The target is a DUF2750 domain-containing protein from Pseudomonadota.

Target sequence: MIENSPIPLIDKLVKEKNFVLLTWDARYSSGAWACCLPYLNQCEVVYEASEDGDTLMIPKMEYLLNTNWLPIMDGSSAMDALEKLETRLATLPTDFLADNDWINATDEAINYLSRISKKYEDDDGGMDGKLKPLPIDYREIKFPQGLS

Starting binder sequence: LKEDYTVDVYPKRDDDGEISGYKFIATDENGRIKLIHYQENITEEEIIAFIKKLFGDDVTINLHD

Modelled complex:
């Protein structure tokens, strides 16, 4: 029984869904990042995006932070990032943690992140600014076909 | 994150061999990695305290060179 866990929803993801939790101090600030994803290599994709030393870090991380159902957050410390991530998870319907559609949508969003760099490199004429976060209802997500 | 985890702590060393930070890896009973943490400019005592806050005071912690 996890009675004193500061992050009980994250604990549940790790134990019941076999998610991997990665936390690290930020390269470009005094803060930290946390992500909790189905696979270690997905966490590494987020880590690499946060470490990108040019303009691509900004749109990638803004996309992730503004997508309110993704288990990725920043904070002023590793513990702060974890607590904010816990809060984000608490805003999801109770059945989300058992929902394979949410897990699949998360996997697709992380894979889409690697294609964001290619889209920015290939189509600089149609992008006015920041990538828009995915819809609140992750079950209705449609990824651009040309990026698959 | 209590129960059946083993936490292995490794120093991160700079080019001069001086400790610049720490990393820890938590693995479950099957050897699968469940949590990784990287941090610069943290002491051994501080990262151990962080580990115990996450996993509880009774967690197995292995300190490495």
């Amino acid at each position: 029984m996890i009675e004193n866990s500061p992050i009980p929803l994250i604990d549940k993801l790790v134990k019941e869904k076999n998610f991997v939790l990665l936390t690290w101090d930020a390269r470009y600030s005094s803060g930290a990042w946390a992500c909790c994803l189905p696979y270690l290599n997905q966490c590494e994709v987020v880590y690499e995006a946060s470490e990108d030393g040019d303009t691509l870090m900004i749109p990638k991380m803004e996309y992730l932070l503004n997508t309110n159902w993704l288990p990725i957050m920043d904070g002023s410390s590793a513990m702060d990032a974890l607590e904010k991530l816990e809060t984000r998870l608490a805003t999801l319907p109770t059945d989300f943690l058992a929902d394979n559609d949410w897990i699949n949508a998360t996997d697709e969003a992380i894979n889409y992140l690697s294609r964001i760099s290619k889209k920015y490199e290939d189509d600089d004429g149609g992008m006015d600014g920041k990538l828009k976060p995915l819809p609140i209802d992750y079950r209705e997500i449609k990824f651009p076909q040309g990026l698959s | 994150l209590k129960e059946d985890y083993t936490v292995d702590v490794y120093p991160k060393r700079d080019d001069d061999g001086e400790i610049s930070g720490y990393k820890f890896i938590a693995t479950d009973e099957n050897g699968r990695i469940k949590l990784i943490h990287y941090q610069e400019n943290i002491t051994e005592e501080e990262i151990i305290a962080f580990i115990k806050k996450l996993f509880g005071d009774d967690v197995t912690i292995n300190l490495h060179d």

All the structures and outcomes that follow are model predictions, untested by experiment.

## K2E, Q39D and L54F

What happens when the starting binder, our first baseline, takes K2E, Q39D and L54F? Predicted affinity falls sharply. In the baseline, the binder's helix residue L54 rests against target I7, M79 and L82, Q39 lies against target D25, and K2 has no steady partner. The mutant cannot be placed reliably. Phenylalanine may crowd the hydrophobic patch, or aspartate may repel D25.

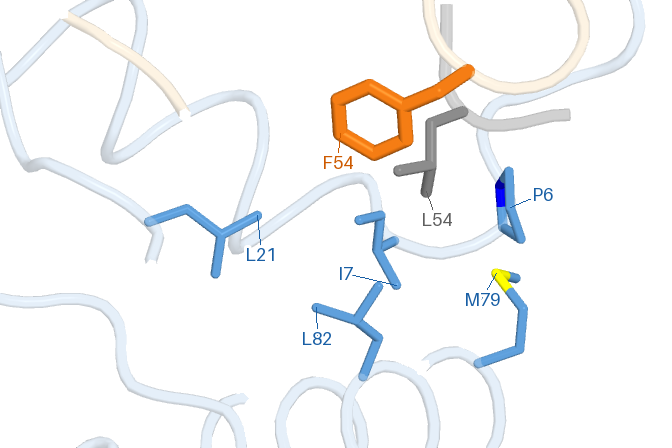
L54F beside target I7, M79 and L82, with the old side chain gray, the new one orange and target residues blue. Throughout, dashed lines are the polar contacts of just the one model drawn; only those that persist from model to model count as bonds in the text.

## Q39H, F50V and L54H

How do Q39H, F50V and L54H fare? They score far below the baseline, with no dependable binding arrangement. The binder's F50 normally covers target A78, M79 and L82. Valine has much less reach and histidine at 54 is more polar than leucine, so the helix plausibly loses its hydrophobic hold, though Q39H may contribute.

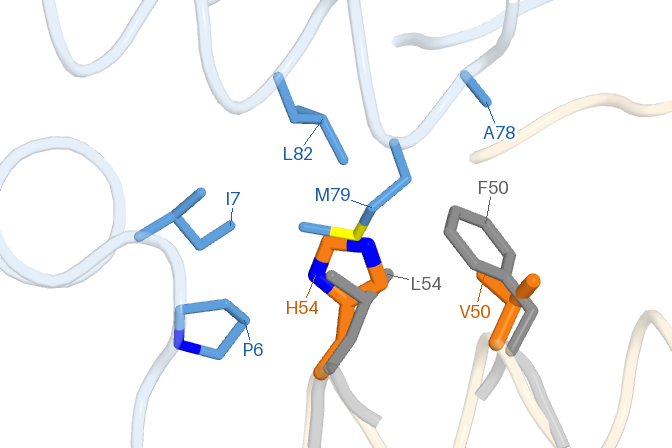
L54H and F50V, laid onto the earlier design's pose, near target I7, A78, M79 and L82.

## K2R and L35F

And if the binder takes K2R and L35F? It is predicted to bind more tightly. L35, on the binder's third strand, touches target L21, and phenylalanine extends that contact to T23. R2 sits near target K15, an unpromising pairing of positive charges, so the ring is the likelier benefit, although it is not tested alone. Both changes enter the baseline.

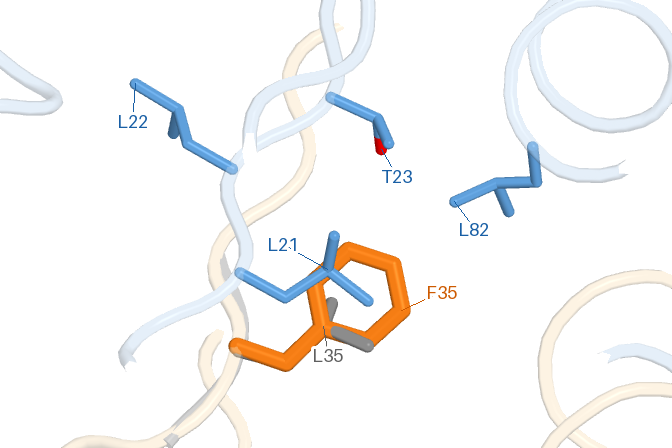
L35F with target L21, L22, T23 and L82.

## Q39I and F50L

What do Q39I and F50L do together? Predicted affinity is much lower, and the binder's position becomes uncertain. Leucine keeps binder position 50 hydrophobic but may not replace the broad ring against target A78 and M79. Isoleucine at 39 also puts a nonpolar group where glutamine meets the target's charged D25. Either could be responsible.

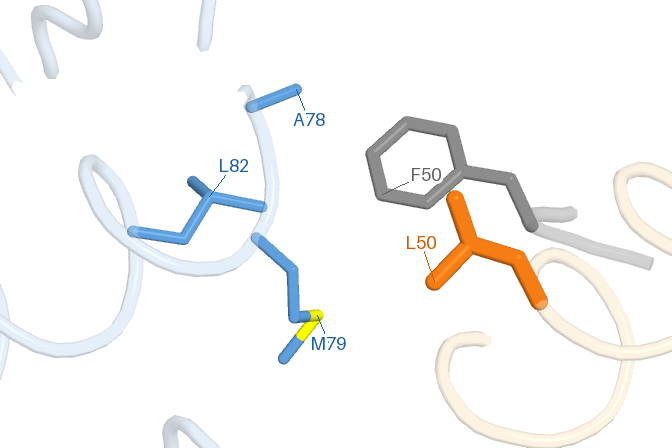
F50L near target A78, M79 and L82.

## I36V and F55Y

Does the pair I36V and F55Y make a difference? The mutant scores level with the baseline and is not kept. Binder V36 retains the backbone hydrogen bonds to target L21 and T23 and the contact with L22, but no longer reaches L40. Binder F55 only grazes target E3, and tyrosine finds no lasting partner. Binder L1 also loses its hydrogen bond to target D11, and L54 its contact with L82, at little apparent cost.

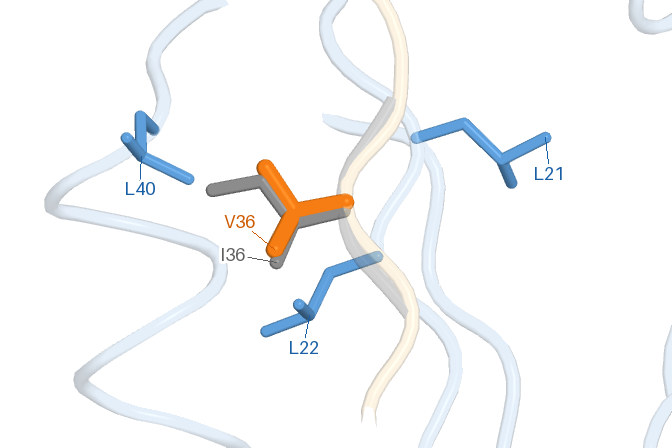
I36V beside target L21, L22 and L40.

## Q39I and F55M

What if Q39I comes with F55M? Predicted affinity decreases steeply, and no reliable complex emerges. Binder F55 has little target contact to lose, so suspicion falls again on isoleucine beside target D25. Still, methionine could disturb the binder's own helix.

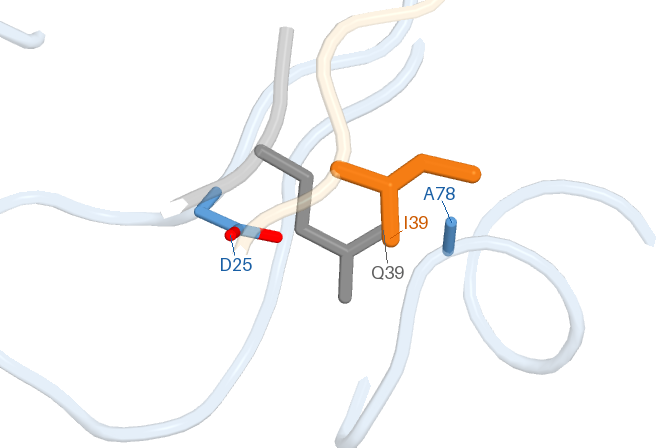
Q39I near target D25 and A78.

## Y5E, F35M and F50K

Where do Y5E, F35M and F50K leave the binder? Far below the baseline. Binder M35 still meets target L21 and T23, while E5 loses tyrosine's faint touch on V14. K50 leaves target A78 and M79 for a salt bridge with D25. The binder shifts, separating its L1 from target D11 and its K34 from V14. A new salt bridge seems a poor exchange for hydrophobic cover.

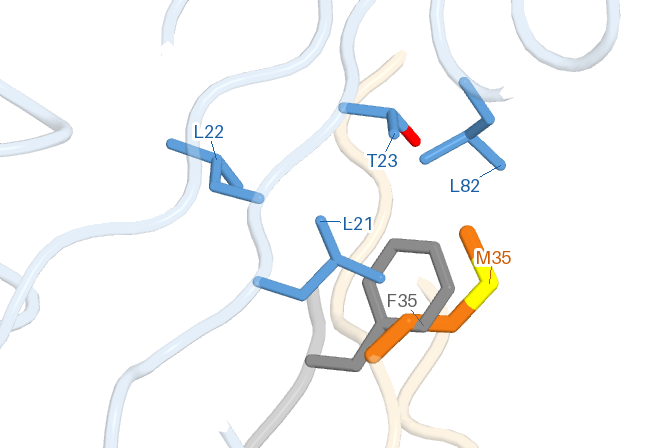
F35M with target L21, L22, T23 and L82.

## F50Y and D58S

How does the binder respond to F50Y and D58S? Predicted affinity is essentially unchanged, so the baseline stays. Tyrosine preserves the ring at binder position 50, covering target A78 and M79 and reaching L82, while binder H37 settles against T23. Loop position 58 has no steady target contact either way. A ring with an added hydroxyl appears acceptable here.

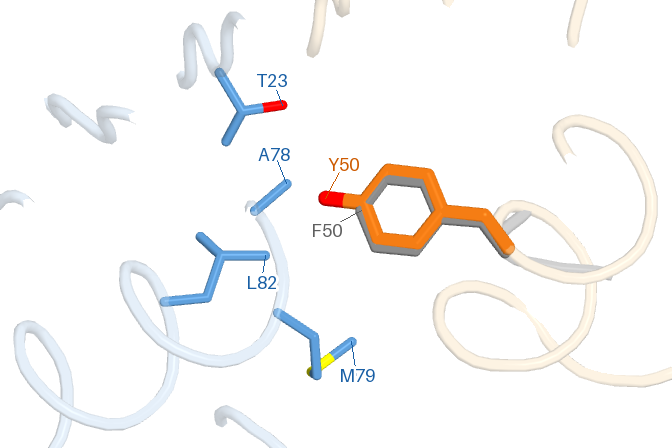
F50Y among target T23, A78, M79 and L82.

## H37L and Q39Y

What comes of H37L and Q39Y? They are predicted to destabilize the complex greatly. Binder Y39 spreads over target W24, D25, A32 and A78 and hydrogen-bonds to the A78 backbone, and binder E40 moves against D25. L37 touches target T23 but cannot make histidine's hydrogen bond to it. Losing that bond may outweigh the added contact, or tyrosine may fit with strain.

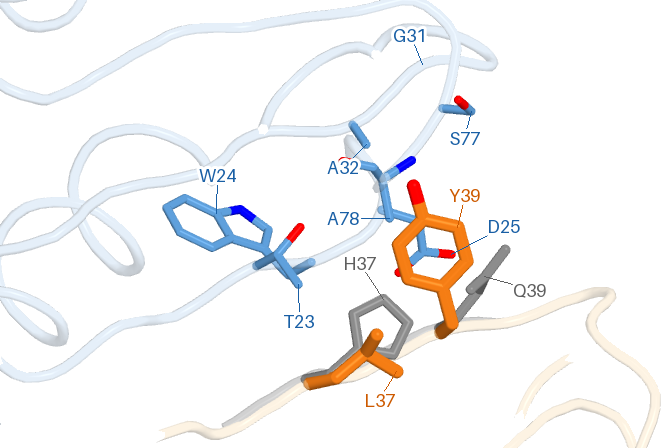
Q39Y and H37L near target T23, W24, D25, A32 and A78.

## K34R and E40D

Do the charge-preserving changes K34R and E40D matter? The mutant scores about the same, and neither is retained. Binder R34 keeps lysine's contacts with target V14, N18 and L21 and adds a hydrogen bond to the N18 backbone. Binder D40 keeps its backbone hydrogen bond to target D25 but brings a negative charge close to that acid. The effects may cancel, or both may be small.

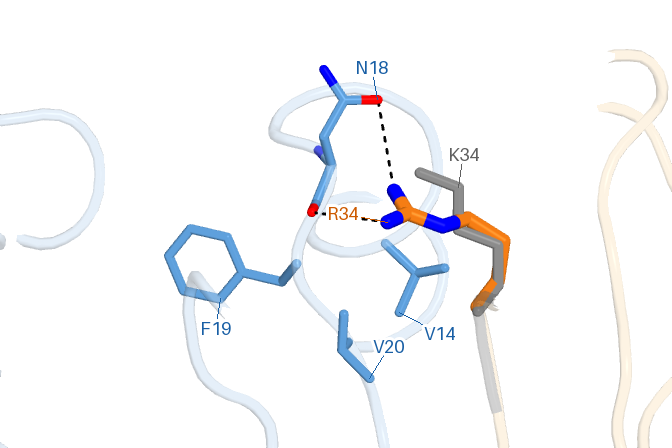
K34R beside target V14, N18, F19 and V20.

## L1M, Y38L and Q39E

What about L1M, Y38L and Q39E? Predicted affinity increases. Binder L38 preserves the backbone hydrogen bonds to target T23 and D25 and still touches W24, trading L22 for Y47. Binder E39 only skims D25, and binder M1 gives up leucine's contacts with target D11 and V14. Leucine may fit better between the target's aromatic rings, but the contacts do not clearly explain the gain. All three changes join the baseline.

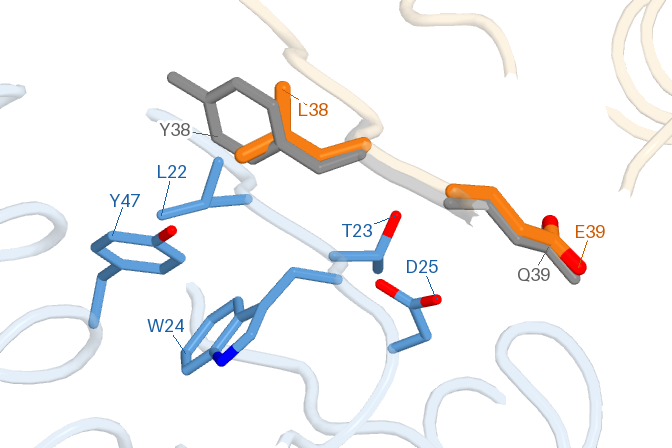
Y38L and Q39E with target L22, T23, W24, D25 and Y47.

## E3M, H37F and F55W

How does a binder with E3M, H37F and F55W compare? It is predicted to bind much more weakly. Binder position 3 moves from target I2 to D11 and K15, and W55 brushes target E3 and D11. F37 touches target A78 but forfeits the hydrogen bond to T23. Elsewhere, binder K34 loses its bond to N18, L54 leaves L82, and E39 nears the like charge of D25. As with H37L, the missing T23 bond is a plausible but unisolated cause.

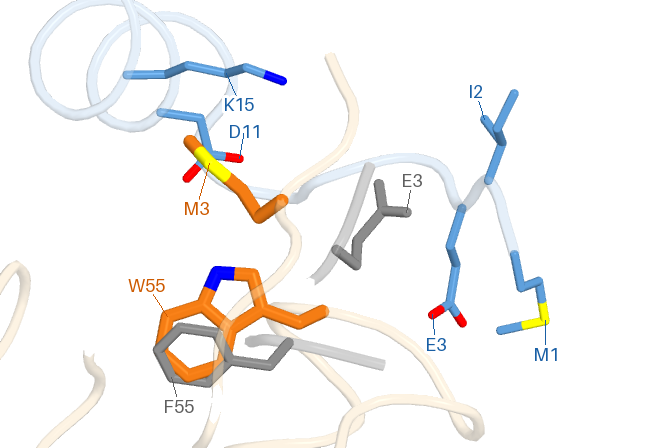
E3M and F55W near target I2, E3, D11 and K15.

## Y5Q, L54G and F55Q

What follows from Y5Q, L54G and F55Q? Predicted affinity is far lower, with the binder's placement unresolved. Glycine removes the side chain that meets target I7, M79 and L82, and it tends to loosen helices. Binder Y5 and F55 have little or no target contact, though their rings may support the fold.

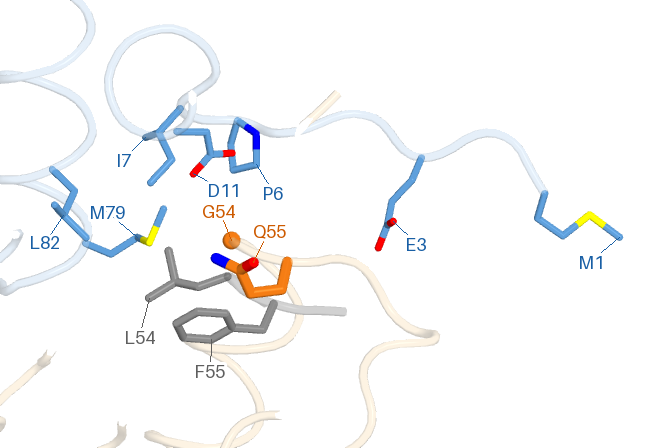
L54G and F55Q near target E3, I7, D11, M79 and L82.

## I36F and F50Y

What is the effect of pairing I36F with F50Y? The mutant scores far below the baseline. Binder F36 keeps its backbone bonds and adds target V20 and L40 to its L22 contact. Y50 gains target L82 and a hydrogen bond to T23, while binder F35 loses touch with T23. Since an earlier baseline tolerates F50Y, the bulk of F36 is the likelier problem, perhaps distorting the paired strands.

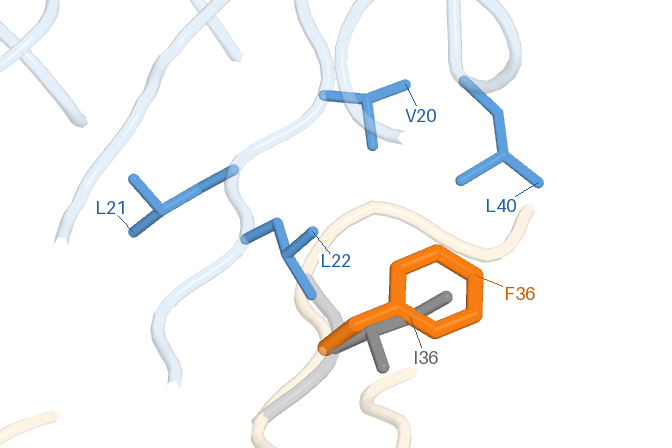
I36F beside target V20, L21, L22 and L40.

## K34R, E40Q and F55N

How does K34R do alongside E40Q and F55N? Predicted affinity drops heavily, and the model finds no convincing placement. K34R is tolerated earlier, and binder E40 bonds to target D25 through its backbone, which glutamine could also do. The contacts therefore explain little, although a small polar residue at 55 might unsettle the binder's helix.

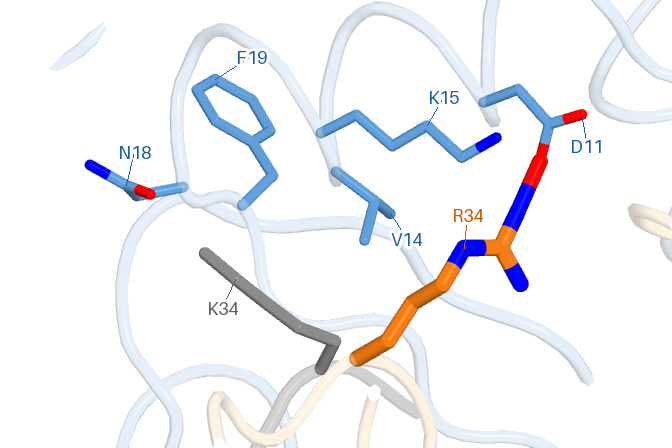
K34R near target V14, K15, N18 and F19.

## E3I, R32I and L54I

What happens with E3I, R32I and L54I? Predicted affinity holds about steady, and the baseline stands. Binder I54 keeps target I7 and M79 while releasing L82. Binder I3 loses the contact with target I2, and position 32 has no steady partner before or after. A hydrophobic side chain of leucine's size seems sufficient at 54.

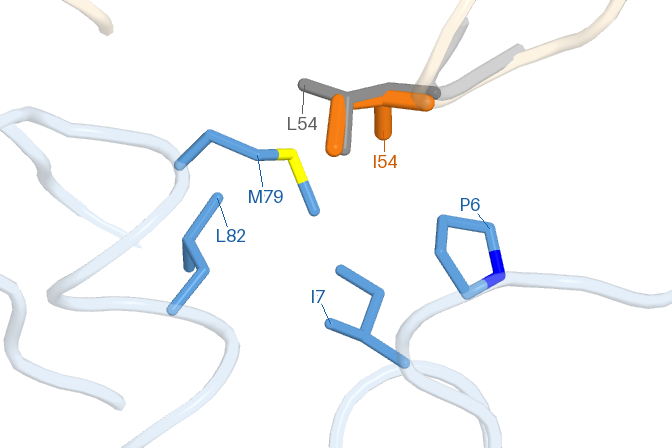
L54I with target P6, I7, M79 and L82.

## R2Y, F35V and L54D

And R2Y, F35V and L54D? The binder is predicted to bind far more weakly, with no trustworthy pose. Aspartate brings a charge to the hydrophobic patch of target I7, M79 and L82, where burial should be costly. Valine at 35 offers less surface to target L21 and T23. Binder R2 only glances off target K15, so its replacement probably matters less.

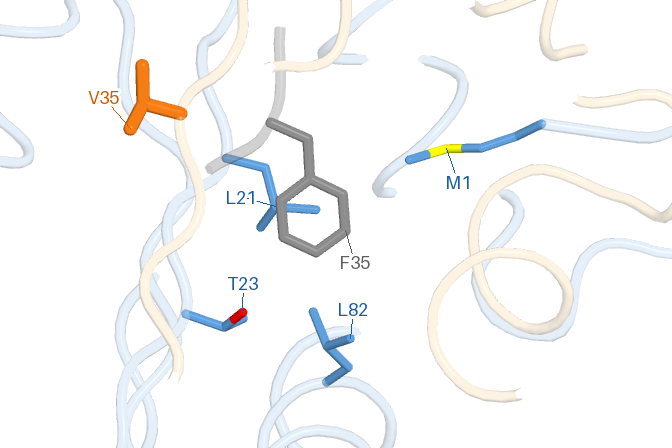
F35V, laid onto the earlier design's pose, near target L21, T23 and L82.

## What the target asks of a binder

The best design carries L1M, K2R, L35F, Y38L and Q39E. It scores far above the start, and its interface is predicted with confidence.

Final binder sequence: MREDYTVDVYPKRDDDGEISGYKFIATDENGRIKFIHLEENITEEEIIAFIKKLFGDDVTINLHD

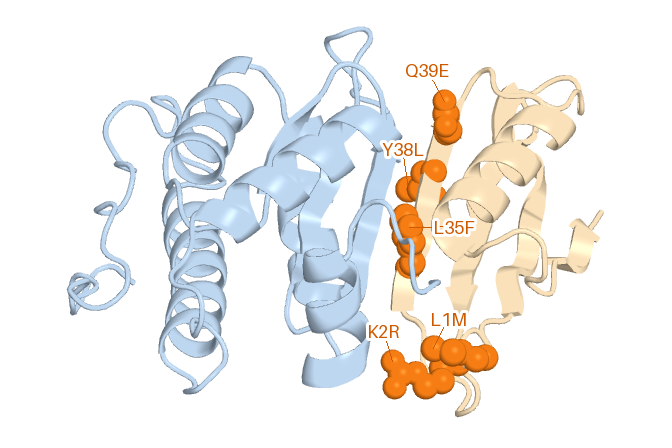
The final complex, with the target pale blue, the binder pale orange and side chains that differ from the start as orange spheres.

The predictions favor a binder strand, positions 34 to 40, paired through its backbone with target L21 to D25. Along it, they favor lysine or arginine at 34 near target N18, phenylalanine at 35 over L21 and T23, isoleucine or valine at 36, histidine at 37 to hydrogen-bond with T23, and leucine at 38 against W24 and Y47. Glutamine or glutamate suits 39, and an acidic residue suits 40.

On the binder's helix, they favor an aromatic ring at 50 and leucine or isoleucine at 54, covering the target's hydrophobic patch around M79. Position 55 is safest as phenylalanine or tyrosine, despite its scant target contact.

The changes to avoid, each seen only in combination, are a ring at 36, loss of the hydrogen bond at 37, a hydrophobic residue at 39, a nonaromatic residue at 50, and glycine, a ring or a charge at 54. Extra contacts alone do not ensure higher predicted affinity.